Side-chain substitutions in a minibinder directed against AbaA

The surface of AbaA covered by this 65-residue minibinder combined helical segments with neighbouring loops, and presented aromatic and aliphatic side chains among polar and charged ones.

AbaA target sequence: MRSASTEQPSSERPVRHAPPTGVARTTPLTALSRVPWGDIQDSTGSAAAIPLLLHGIAWGDADTARAALDDLRKRICQYGFVTEQATAATVPFLWELAQLPHVTCRARIIELLKAIADARQWESTAAAYPKLLNRRENPVVWERAARQAVRARRGELNRLLAEQDAEIARATTELARVLAE

Starting binder sequence: MEEFSRKEIREAAAYLAAQNDSPLAEPGREDEPVFDFPGSSAYLDGDILVVRYADGSVKRFRVTD

In silico complex, binder last:
């Protein structure tokens, strides 16, 4: 008798053969499972849904990808504020998705990277309205970590600057200006 | 009790609305938040601004002119 457990999900594997020399160069988001999303927070609580949103951005049609990116933005960068621990963890995957030619919202992903890199709302709030800060959280630290996560991968700009798509080039130029500061 | 001026409240509300293309809290809608920020909301309760944070904690400010 067998294993008809409904909790055994079918494995989603490409039928393609293993990569010839590089590991995972043609398979995006393979490192998602290395982040403990269930143990970190986004603006809704647990960040456990973020991998599904990233998959929707990577493989969805234009409407699906746009909706997933809008939801992700609300979770990690709401009202221009870097909101929680999950933002910094998400950044490497945003850089990866921005490089993929089949992704339909690459310019918007680059704009989100710029928003995160430029995010000083908690720093400004701590300076101007320290009375608003929740004593039990340290959003200035989370904001800095997210900015640093974007800057840590600024070498990725070189490949984006070579892109011929006008909207991607414009978004990349704006991100490059923020990262030079 | 810490204080929050009406000017500061209007400035914060306008800032957050501009950031998210969200409507400002309208005058006379006391059950609407005065402004939102991530996981949190600020409301007027008479001359008290009440800030409710995502973790359930609350901070209160006296509103000044």

Initially, binder residues F37 and P38 rested against target W122, while F4, E8, Y53, K59 and F61 gathered around the target stretch from K131 to N134. All structures and outcomes described here were computed, and none was checked by experiment. Each design was made from, and compared with, the current lead, which at first was the starting binder.

(1) S22Y+Y53Q replaced a binder loop serine that grazed target Y79 and a strand tyrosine that lay along target L132, L133 and N134, hydrogen-bonding to the L132 backbone. The pair was predicted to weaken binding greatly. No reliable complex emerged; losing the ring at position 53 may have mattered, but neither substitution was isolated.

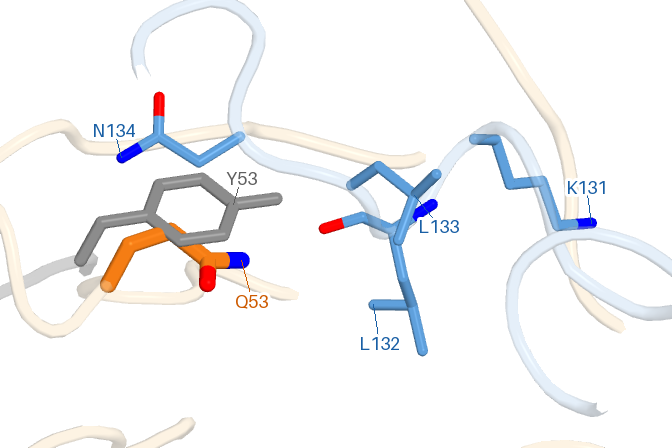
Y53Q overlaid on the earlier pose beside target K131 to N134, with the old side chain gray, the new one orange and target residues blue. Throughout, dashed lines are the polar contacts of just the one model drawn; the text follows the consensus of the predictions, so the two can differ.

(2) In E11M+F61Y, the binder exchanged a helix glutamate at the edge of target Y129 and a strand phenylalanine that leaned on target K131. A large loss of binding was predicted. The binder's placement was uncertain, leaving no contacts to explain the result.

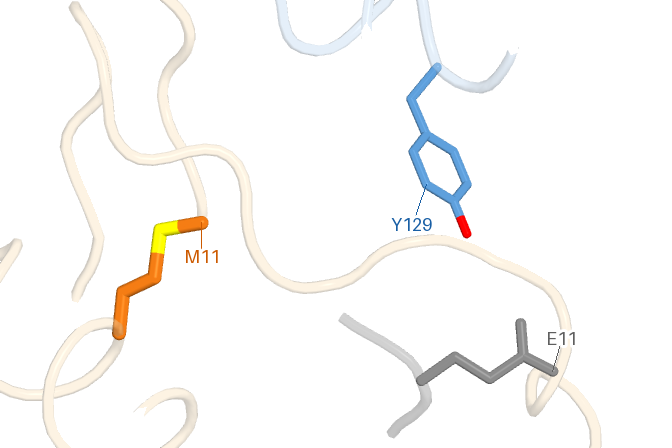
E11M overlaid on the earlier pose, with target Y129.

(3) S22R+D36N altered two binder residues that each brushed target Y79. Predicted binding was essentially unchanged, and the current lead stayed. Binder R22 settled against Y79 and N36 made no lasting contact, while binder N20 lost Y79 and P38 lost target Q78. The gain and losses may have cancelled.

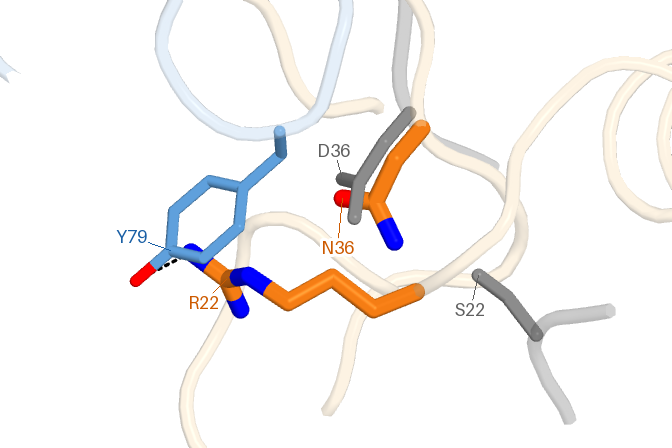
S22R+D36N near target Y79, with the old binder overlaid on the new pose.

(4) E8D+Y53E shortened the binder helix residue that formed a salt bridge with target K131 and put an acid in place of the tyrosine along target L132 to N134. This was predicted to diminish binding sharply. No dependable pose was obtained. A shorter reach to K131 or a charge beside the target leucines could each have been costly.

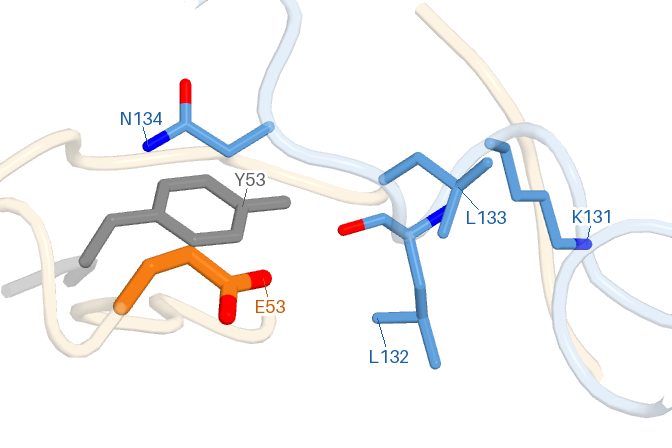
Y53E overlaid on the earlier pose, with target K131 to N134.

(5) L16R changed a binder helix leucine in marginal contact with target F81. The substitution was predicted to weaken binding. Although the complex was poorly defined, a charged side chain plausibly suited this aromatic neighbourhood less well than a nonpolar one.

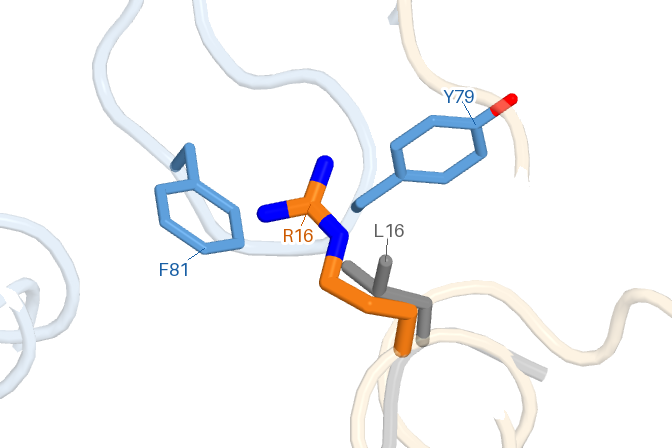
L16R overlaid on the earlier pose, with target Y79 and F81.

(6) Y15M+G39E replaced a binder helix tyrosine with no persistent target contact and a loop glycine that skimmed target Q78. Binding was predicted to diminish. The model settled on no clear arrangement, so the cause remained open, although replacing glycine can restrict the shapes available to a loop.

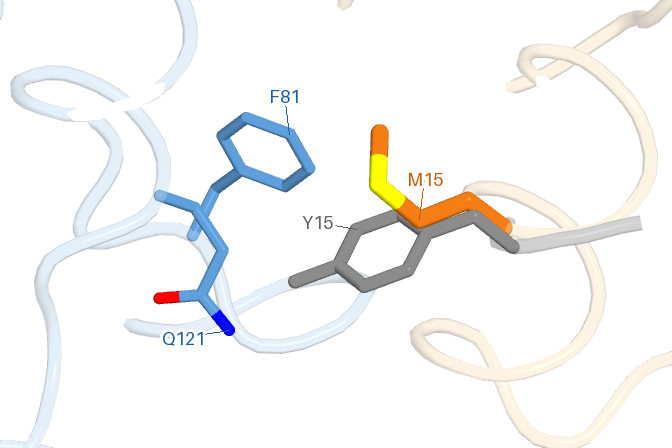
Y15M overlaid on the earlier pose, with target F81 and Q121.

(7) Q19L+D36E involved a binder helix glutamine lightly touching target Q121 and the strand aspartate near target Y79. Together they were predicted to boost binding, and this design became the current lead. Binder L19 nestled against target F81 and Q121, whereas E36 held no steady contact. Added nonpolar contact was a likely reason, though the substitutions were not separated.

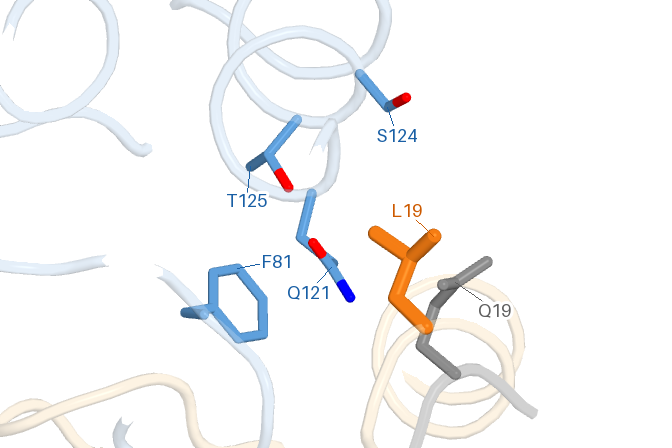
Q19L with target F81, Q121, S124 and T125, the old binder overlaid on the new pose.

(8) E2K+G39E changed two binder loop residues in faint contact with target K131 and Q78, respectively. The design was predicted to weaken binding severely. It could not be placed reliably. Binder K2 may have repelled K131, and G39E had now appeared in two unfavourable pairs, which cast suspicion on it without establishing its role.

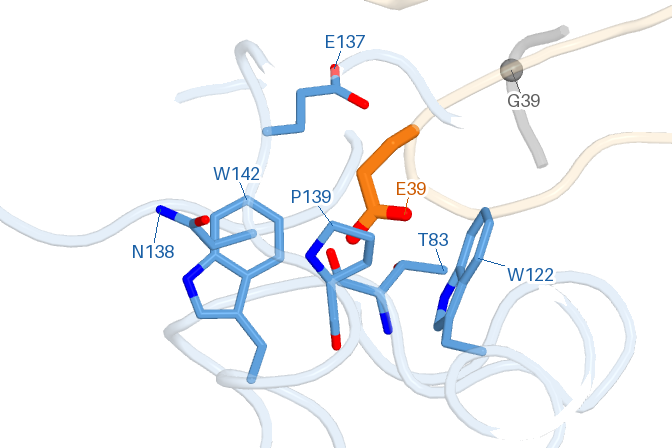
G39E overlaid on the earlier pose, with target residues including T83, W122 and E137.

(9) P38R removed a binder loop proline that sat against target F81 and T83 in the current lead. It was predicted to diminish binding. The new contacts were uncertain, but a compact, rigid ring probably fitted this partly aromatic surface better than a long, charged chain.

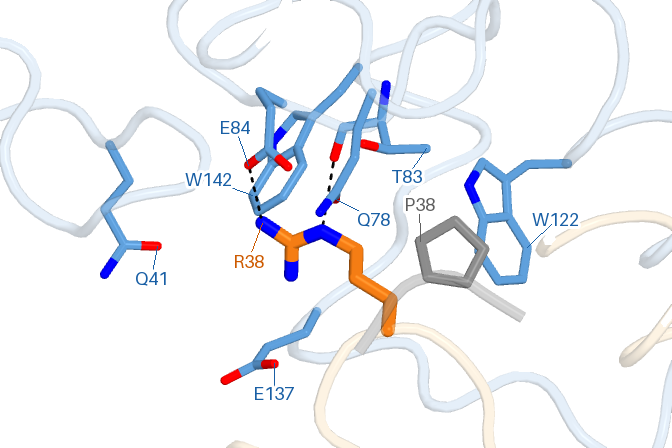
P38R among target residues including Q78, T83, E84 and W122.

(10) F4I exchanged a phenylalanine on the binder's first strand that contacted target Y129, K131 and L132. The substitution was predicted to strengthen binding and was carried forward. I4 kept only K131; elsewhere, binder F61 gained target L132 and binder Y15 lost target A128. The smaller, β-branched residue may have suited the strand and let its neighbours settle differently.

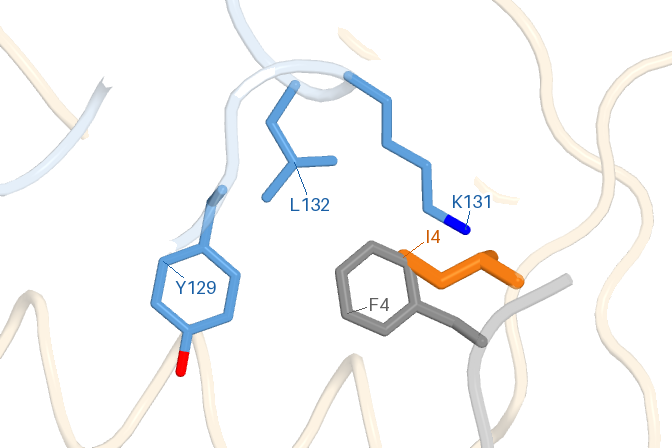
F4I with target Y129, K131 and L132.

(11) I4L swapped that binder isoleucine, resting on target K131, for its isomer. Predicted binding fell steeply, and no trustworthy complex resulted. Since the two residues share size and hydrophobicity, shape or strand preference probably mattered, consistent with isoleucine also outperforming phenylalanine.

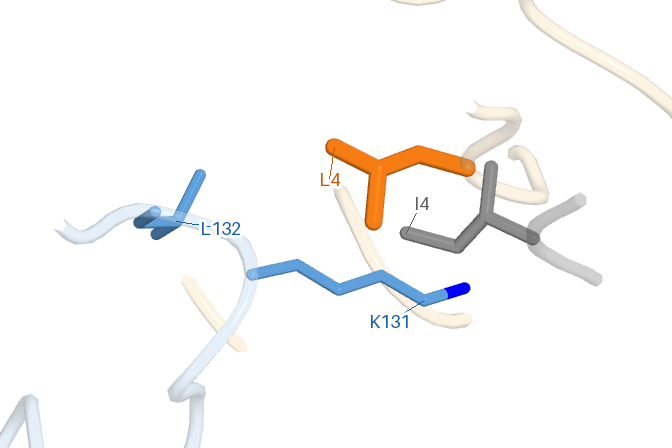
I4L with target K131 and L132.

(12) F35H+D55S replaced a binder strand phenylalanine lying against target L132 and a loop aspartate hydrogen-bonded to target N134, close to the like-charged E137. The combination was predicted to diminish binding greatly. With the pose unresolved, reduced hydrophobic cover and loss of the carboxylate both remained possible causes.

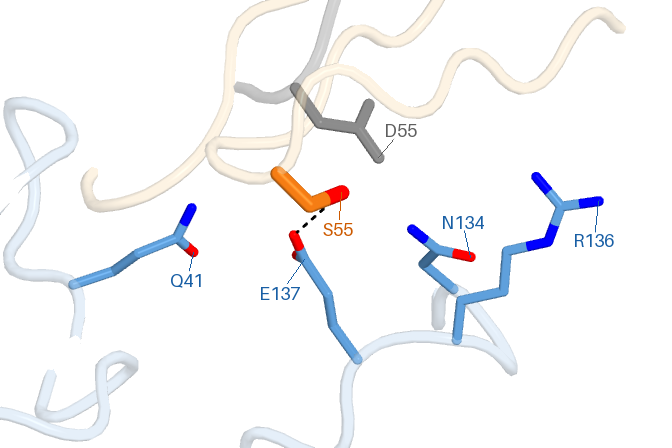
D55S with target Q41, N134, R136 and E137.

(13) L19R+K59F altered the binder leucine contacting target F81 and Q121, along with a strand lysine that hydrogen-bonded to the target K131 backbone near the positive R135. Much weaker binding was predicted. R19 retained only Q121, and F59 met R135 but lacked the hydrogen bond. Binder I4, E11 and L16 gained contacts, yet binder Y53 slipped off target L132 and L133, and Y15 lost a hydrogen bond to the target T125 backbone. Either substitution could have driven this rearrangement.

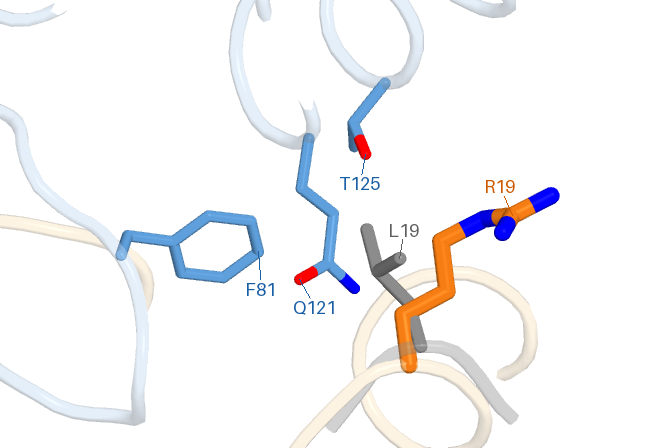
L19R with target F81, Q121 and T125.

(14) Y53F+F61V removed the binder hydroxyl that bonded to the target L132 backbone and the binder ring that covered target K131 and L132. The pair was predicted to weaken binding markedly. No convincing pose remained. Valine may have covered too little surface, so the result did not show that the hydroxyl was required.

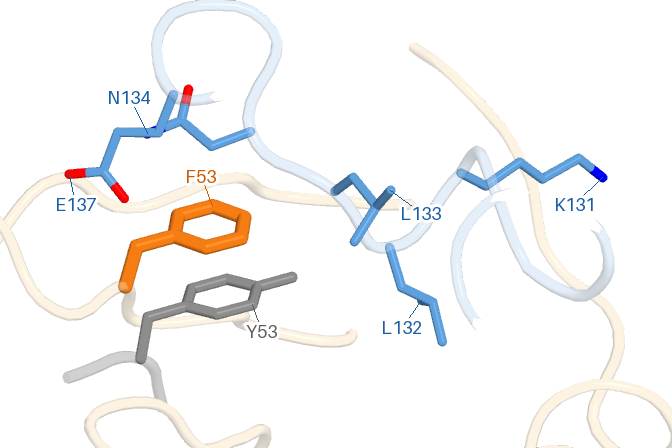
Y53F with target K131 to N134 and E137.

(15) L16F enlarged the binder helix leucine that now just reached target T125. It was predicted to boost binding and entered the current lead. F16 pressed against T125, although binder L19 lost target Q121. A larger nonpolar group apparently filled space that leucine left open, without the charge that arginine had brought.

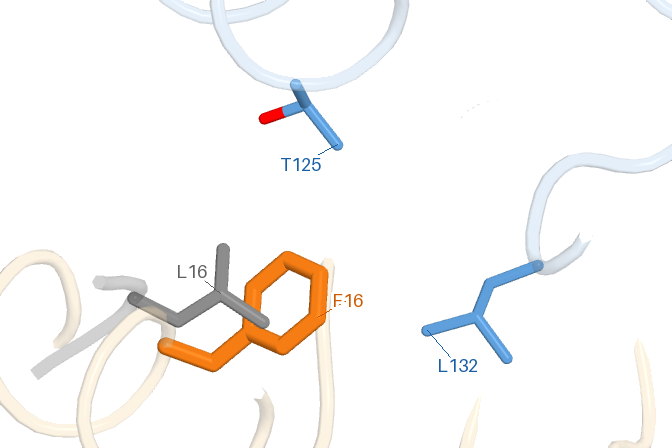
L16F with target T125 and L132.

(16) D55N neutralised the binder aspartate that hydrogen-bonded to target N134 near E137. Binding was predicted to diminish drastically, and the binder's position became uncertain. Both asparagine here and serine in design 12 removed the charge, suggesting that it mattered. Attraction to target R136 was one possibility, as the two had formed a salt bridge in the starting complex.

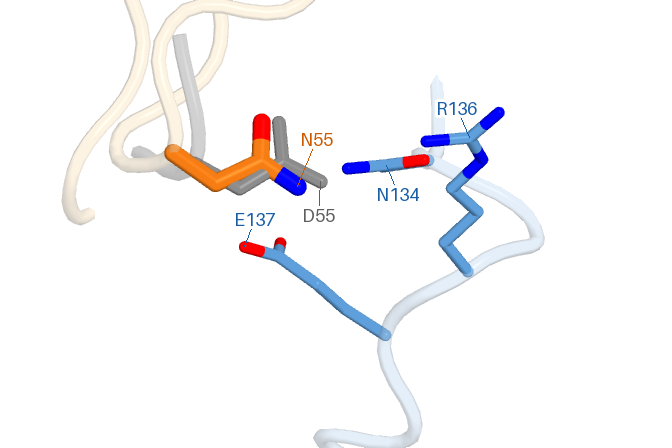
D55N overlaid on the earlier pose, with target N134, R136 and E137.

(17) S22M+Y53H replaced the binder loop serine, by now without a stable target contact, and the tyrosine along target L132 to N134. The design was predicted to strengthen binding, and both substitutions were kept. M22 grazed target Y79. H53 retained L133 and N134 but gave up L132 and its hydrogen bond, while binder F37 gained L132. Binder D55 no longer lay near target E137, and binder E11 lost a backbone hydrogen bond to target Y129. A smaller ring may have allowed a better fit, though methionine's share was unknown.

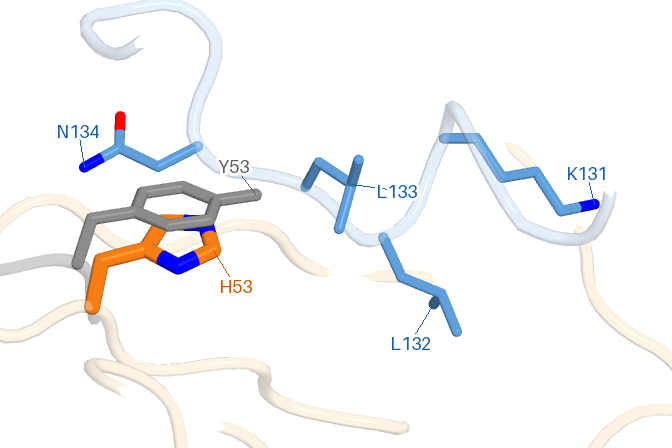
Y53H with target K131 to N134.

Design 17 was the best overall. It carried F4I+L16F+Q19L+S22M+D36E+Y53H, had a confidently modelled interface, and was predicted to bind far more strongly than the starting binder.

Final binder sequence: MEEISRKEIREAAAYFAALNDMPLAEPGREDEPVFEFPGSSAYLDGDILVVRHADGSVKRFRVTD

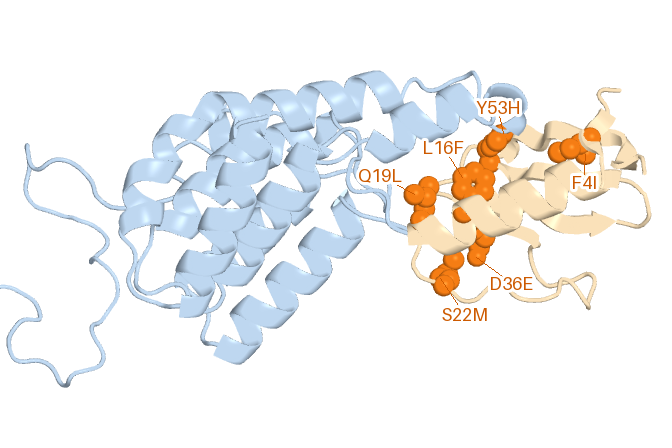
The final complex, with AbaA pale blue, the binder pale orange and side chains that differ from the start as orange spheres.

Overall, the predictions favoured nonpolar cover for the aromatic and leucine residues of AbaA. In the final model, binder F16, L19, F37 and P38 surrounded target F81, with F37 and P38 also meeting W122, and binder F35, F37 and F61 covered target L132. Binder Y15 lay against target T125 and Y129, and E36 now hydrogen-bonded to target Y79. Target K131 was held by packing from binder I4 and F61, a salt bridge from E8, and backbone-mediated hydrogen bonds with E3 and K59.

Single substitutions gave the clearest predicted preferences in the binder: β-branched isoleucine at 4, a large nonpolar ring at 16, proline at 38 and a carboxylate at 55. Paired substitutions more tentatively supported leucine at 19 and histidine at 53, and keeping F35, G39, K59 and F61. The predictions disfavoured leucine at 4, asparagine at 55 and arginine at 16 or 38, and, on paired evidence only, arginine at 19, glutamate at 39 and glutamine or glutamate at 53.